Mutational analysis of a minibinder against 5-hydroxyisourate hydrolase

The target is a bacterial 5-hydroxyisourate hydrolase.

Target sequence: MKRLTTHVLDTAKGKPGSNIKIELYSLQNGRELIKTLTTNSDGRTDEPLLEGDAFNHGQWELVFHVGNYFSETQNTDATMPFLDEIPLRFSISSDAHYHVPLLVSPWSYSTYRGS

Starting binder sequence: SEEEERAIKAMVRELMRRLGIENNEYGLEFLFDMVKDGLSESEIIRKLREIFPGLSEEKLRRAYEEARRFYEELRRRFQ

Modelled complex:
Amino acid sequence: MKRLTTHVLDTAKGKPGSNIKIELYSLQNGRELIKTLTTNSDGRTDEPLLEGDAFNHGQWELVFHVGNYFSETQNTDATMPFLDEIPLRFSISSDAHYHVPLLVSPWSYSTYRGS
Amino acid sequence: SEEEERAIKAMVRELMRRLGIENNEYGLEFLFDMVKDGLSESEIIRKLREIFPGLSEEKLRRAYEEARRFYEELRRRFQ
């Protein structure tokens, strides 16, 4: 089923990145905020970021707000964290399941495209 | 499916025991996701080093192989 999903793993603590705000933007006509979600206790969202009629081909951006998460869970500086907003820009070009997870620590991050 | 999810969680716990992993069961759930998604062995091992920085290369490869075999068995069971 065509949809956009994500999952956040805190690689510094070896646990899900829970209570992290995620913003989804469409980049088709400027940068337009489409949806805001928060990760649950498993580091996932309770609903897909895109599904059904909202799922469209084009350019998208996910923004993960990890600064507060690390300051609350790992005692990092809340005023000027090294990683605060993490943007992932990507294209959807087929009617498929796009899984775009975040592997993150206070000092580095990575992603991949799953399905 | 709900049954498939339960089977993965059970295998995650079993793999933790076999590899001497005391925590970070979610890292192993990520491993199963990567295998299901068809990432190559080298890509998966690279991500596993990020997830389990204290595991030896031998254990990382063993985790990958066990997850790959389990996923193949899971597909046969729930197709």

All structures and binding effects described here come from computation, not from measurement.

The first design carries I51N, and the prediction is a probable loss in affinity relative to the starting binder. In helix 3 of the binder, I51 rests against target L9 and L103, whereas with asparagine the complex cannot be modelled with confidence. A polar amide is presumably a poor partner for two leucines. The starting binder remains the baseline, the design on which the next mutation is made.

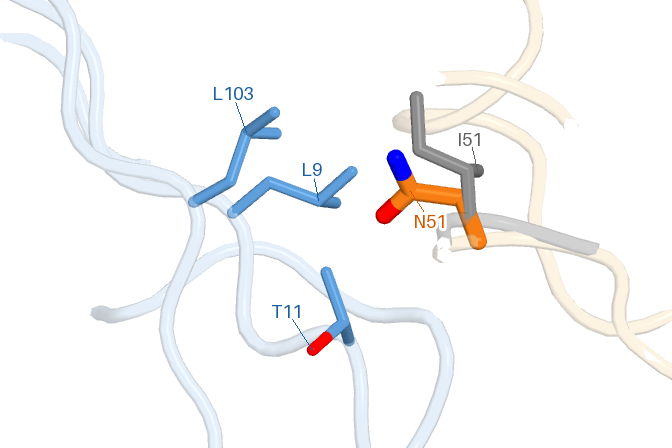
I51N, laid onto the earlier design's pose, with the old side chain in gray, the new one in orange and target L9, T11 and L103 in blue. In every panel, a dashed line is a polar contact in that particular model; the text follows the consensus of the predictions, so the two can differ.

As a result of G27L, in binder helix 2, predicted affinity decreases. G27 only grazes target L9, and the leucine variant has no reliable placement on the target. There may be little room for a side chain here, and the baseline keeps its glycine.

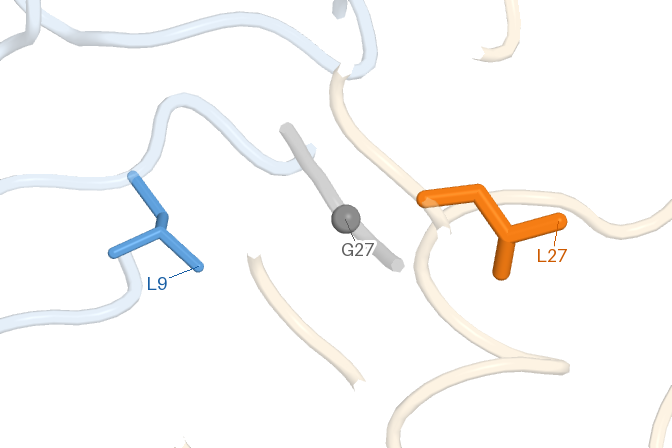
G27L, shown with target L9.

For N24F, in a binder loop, the computed verdict is a loss. N24 lies against target G14, but the phenylalanine variant yields no trustworthy bound arrangement. The ring may be too bulky for this spot, although there are no new contacts from which to judge. The mutation is dropped.

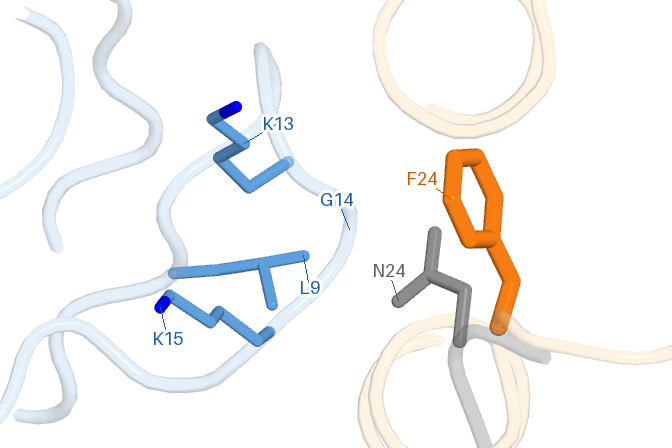
N24F, shown with target L9, K13, G14 and K15.

Y26I, in binder helix 2, appears to boost predicted binding greatly. Tyrosine contacts target P16 and D42, while isoleucine keeps P16 and exchanges D42 for H7, L9 and K15. Elsewhere, binder D33 loses its salt bridge to target R44, and binder K47 no longer leans on target L103. The gain despite these losses could reflect either the new packing or the removal of a large ring. This design becomes the baseline.

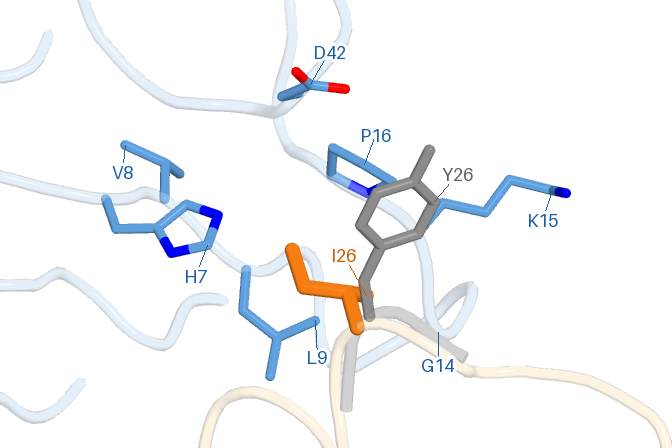
Y26I, shown with target H7, L9, K15, P16 and D42.

Carrying G27A, the binder is predicted to form a much weaker interaction than the baseline does. Alanine makes no persistent target contact, and the binder shifts position. Binder I51 and F52 pick up target T11 and G14, respectively, but binder N24 leaves G14 and binder K47 loses its hydrogen bonds to target S110 and the T111 backbone. Even a methyl group seems to disturb the seating of helix 2, and the mutation is not retained.

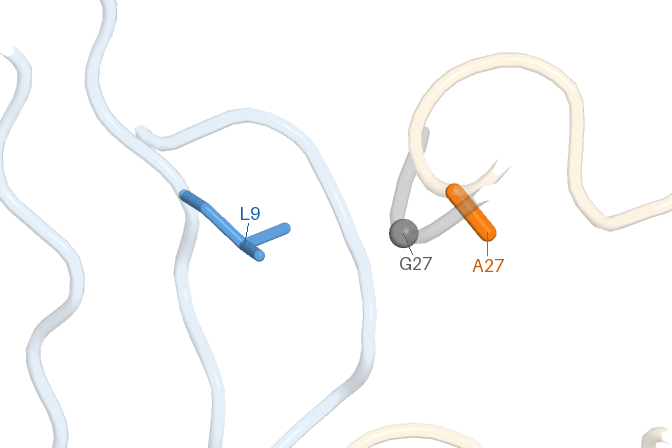
G27A, shown with target L9.

For the binder carrying F30Q, the modelled association is strongly disfavored relative to the baseline. From helix 2, F30 sits against target H7, L9, P101 and L103, while glutamine leaves the binding mode uncertain. A flexible polar side chain probably cannot replace an aromatic ring on this largely nonpolar patch. F30 stays.

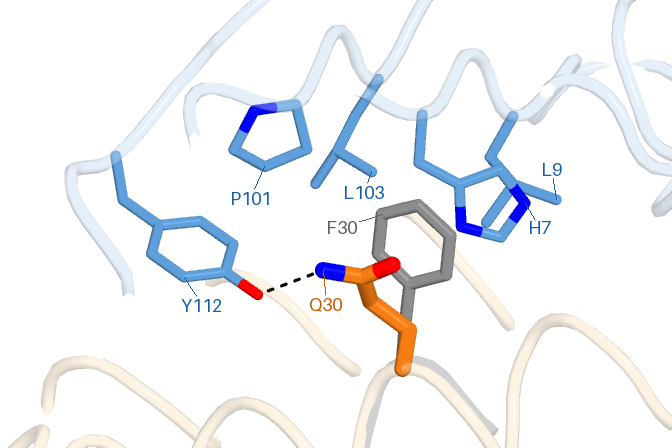
F30Q, shown with target H7, L9, P101, L103 and Y112.

The prediction for I51V points to a large loss in affinity. Isoleucine spans target L9 and L103, but valine, one carbon smaller, reaches only L9. Hydrophobic character alone thus seems insufficient without the reach to cover both leucines. The baseline is unchanged.

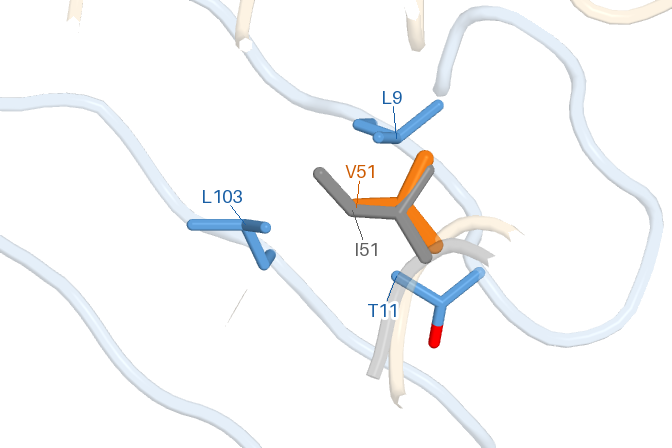
I51V, shown with target L9, T11 and L103.

With D37S, in binder helix 2, computed affinity increases. Like aspartate, serine contacts target G114 and hydrogen bonds to the backbone of target S115, although a second bond to S115 is lost. Along the same helix, binder E29 gains a salt bridge to target R44, and binder D33 gains packing and a hydrogen bond with target Y112. A small, neutral residue may let the helix settle more favorably against these target loops. The baseline now carries Y26I and D37S.

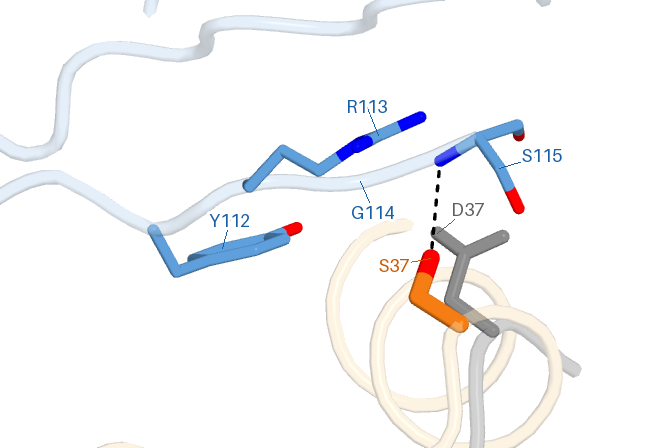
D37S, shown with target Y112, R113, G114 and S115.

The next design, F30L, is evaluated as a predicted loss. In the current baseline F30 touches target H7, L9, P101, L103 and Y112, of which leucine retains only L9 and P101. New hydrogen bonds from binder D33 and S37 to target S115 do not make up the difference. The breadth of the ring likely matters as well as its hydrophobicity, and phenylalanine is kept.

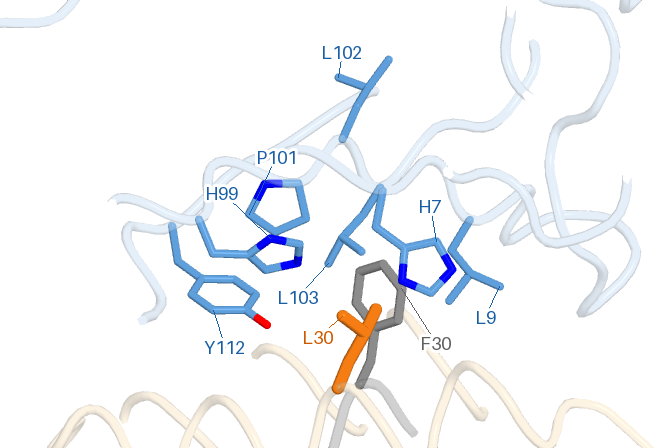
F30L, shown with target H7, L9, P101, L103 and Y112.

G27L, now made on the current baseline, appears to compromise predicted binding severely. Where glycine only brushes target L9, leucine packs against L9 and G14, and binder N24 loses its own contact with G14. Binder D33 and S37 also add hydrogen bonds to target S115. The added contacts do not explain the loss, but the result agrees with the other mutations here in suggesting that helix 2 needs the close approach that glycine allows. G27 is retained.

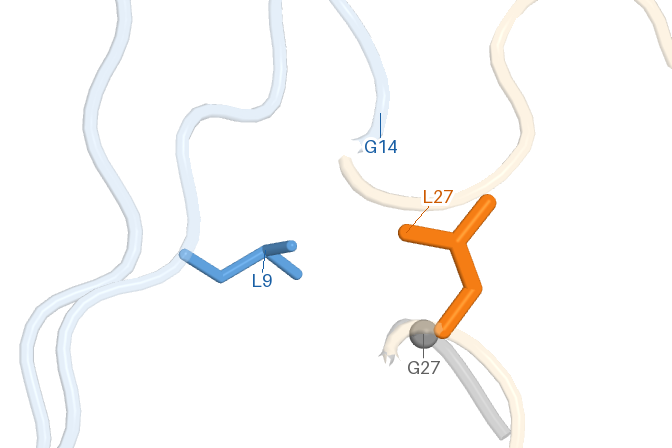
G27L, shown with target L9 and G14.

With I51F, the binder forms a modelled interaction that is weaker than that of the baseline. Phenylalanine preserves the contacts with target L9 and L103 and adds T11, while binder D33, K36 and S37 gain contacts with target S115. Nothing in these contacts accounts for the decline. Taken with the asparagine and valine variants, it suggests a site suited to the particular size and shape of isoleucine, which stays in place.

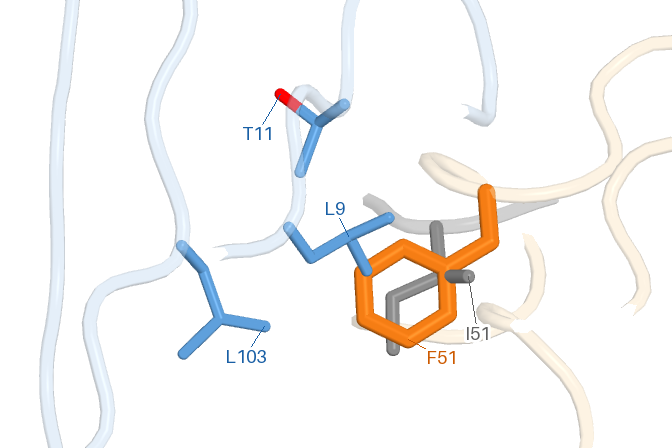
I51F, shown with target L9, T11 and L103.

For the design carrying I26T, the predicted association is about on par with the baseline. Threonine holds on to target L9 and P16 but gives up H7 and K15. Those lost contacts apparently contribute little, and a hydroxyl group is tolerated. With no clear gain, the baseline keeps I26.

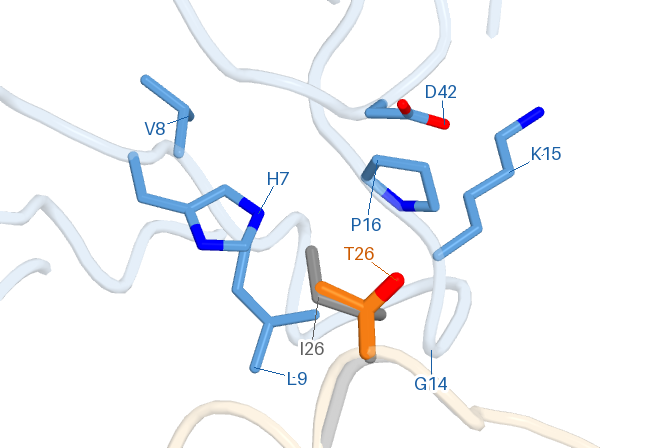
I26T, shown with target H7, L9, K15 and P16.

I26A probably makes no real difference to computed affinity. Of the isoleucine's contacts with target H7, L9, K15 and P16, alanine preserves only the last. That so small a residue suffices suggests that Y26I helps mainly by removing tyrosine, and less through the packing that isoleucine adds. The baseline again keeps I26.

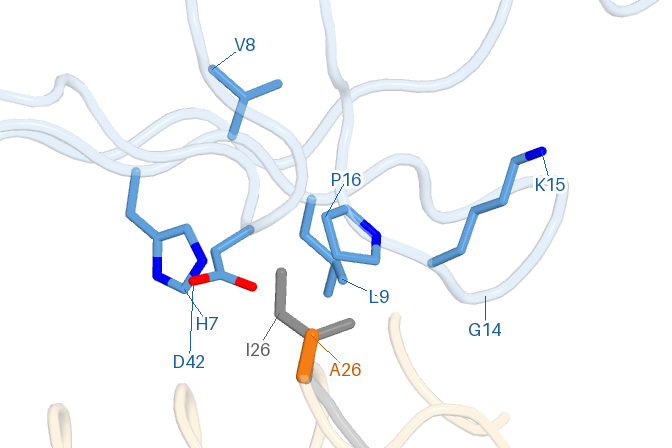
I26A, shown with target H7, L9, K15 and P16.

As a result of S37Y, predicted affinity falls sharply. Tyrosine still meets target G114 and also lies against H97, H99 and S115, but the serine's hydrogen bond to the S115 backbone disappears. Broader contact seems a poor exchange for a compact polar fit beside this target loop. The mutation is discarded.

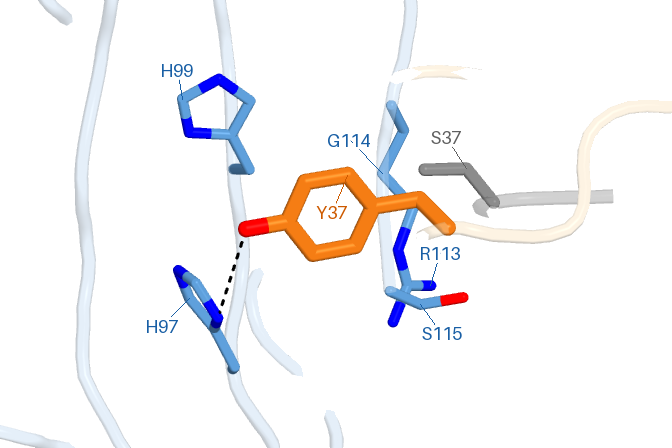
S37Y, shown with target H97, H99, G114 and S115.

For L39D, in a binder loop, the modelled verdict is a loss. Leucine rests on target Y112, which aspartate scarcely reaches. Binder S37 moves its hydrogen bond from the backbone of target S115 to that of R113, while binder D33 and K36 gain contacts with S115. The likely cost is the replacement of nonpolar cover for the tyrosine ring with a charge, and L39 is kept.

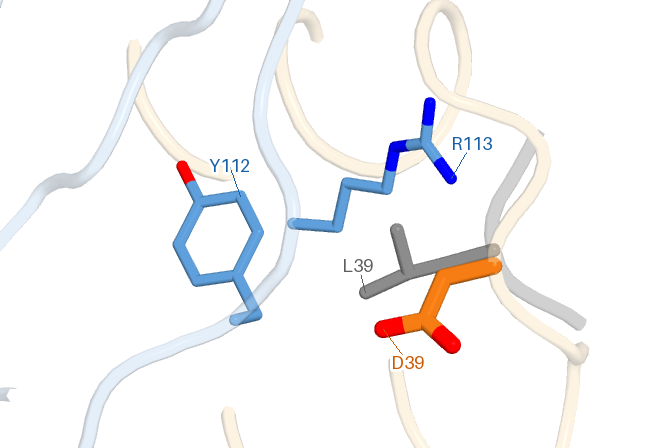
L39D, shown with target Y112 and R113.

In the predictions, D33N, in binder helix 2, appears to weaken binding greatly. D33 both packs against and hydrogen bonds to target Y112, whereas asparagine makes only marginal contact, and binder F30 loses Y112 as well. Since the two side chains are similar in size, the carboxylate may matter as the better hydrogen bond acceptor, holding the tyrosine near F30. The mutation is not carried forward.

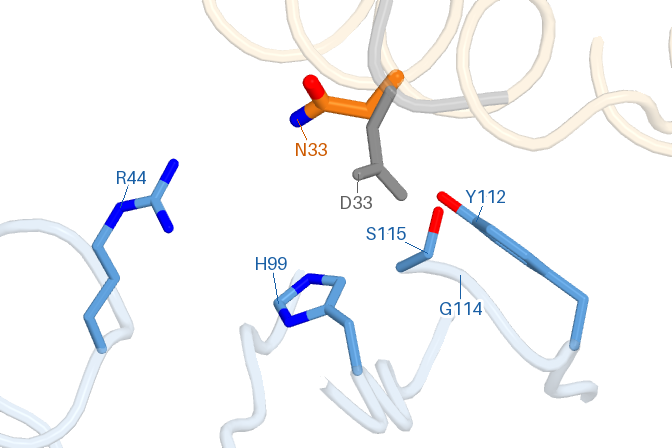
D33N, shown with target R44, H99, Y112, G114 and S115.

The best design overall carries Y26I and D37S. Its interface is modelled with confidence, and it is predicted to bind far better than the starting binder.

Final binder sequence: SEEEERAIKAMVRELMRRLGIENNEIGLEFLFDMVKSGLSESEIIRKLREIFPGLSEEKLRRAYEEARRFYEELRRRFQ

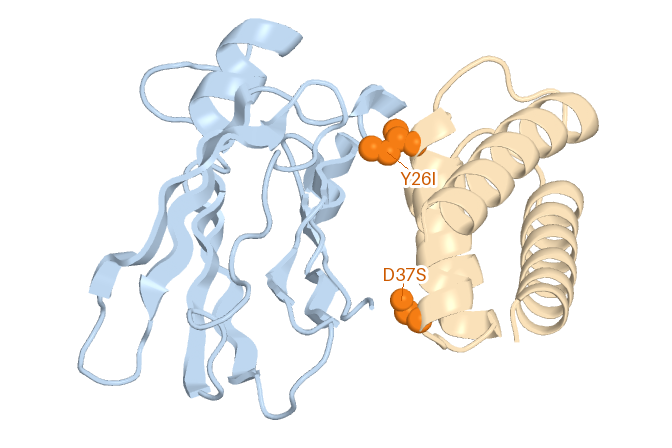
The whole final complex, with the target in pale blue, the binder in pale orange and the side chains changed by Y26I and D37S as orange spheres.

Against this target, the predictions favor closely fitted hydrophobic side chains over target L9 and L103: an aromatic ring at binder position 30 and isoleucine at 51, with glycine at 27 apparently leaving room for the helix to approach. Around target Y112, they favor aspartate at binder position 33 and a nonpolar residue such as leucine at 39. Binder position 37 does best with a small, neutral serine that hydrogen bonds to the target S115 backbone, while binder position 26 accepts isoleucine, threonine or alanine about equally. Binder E29, M34 and K47 also contact the target, but their preferences are untested. The binder features that the predictions disfavor are the aromatic residues tried at 24, 26, 37 and 51, an added side chain at 27, smaller or polar replacements at 30 and 51, a negative charge at 39, and loss of the carboxylate at 33.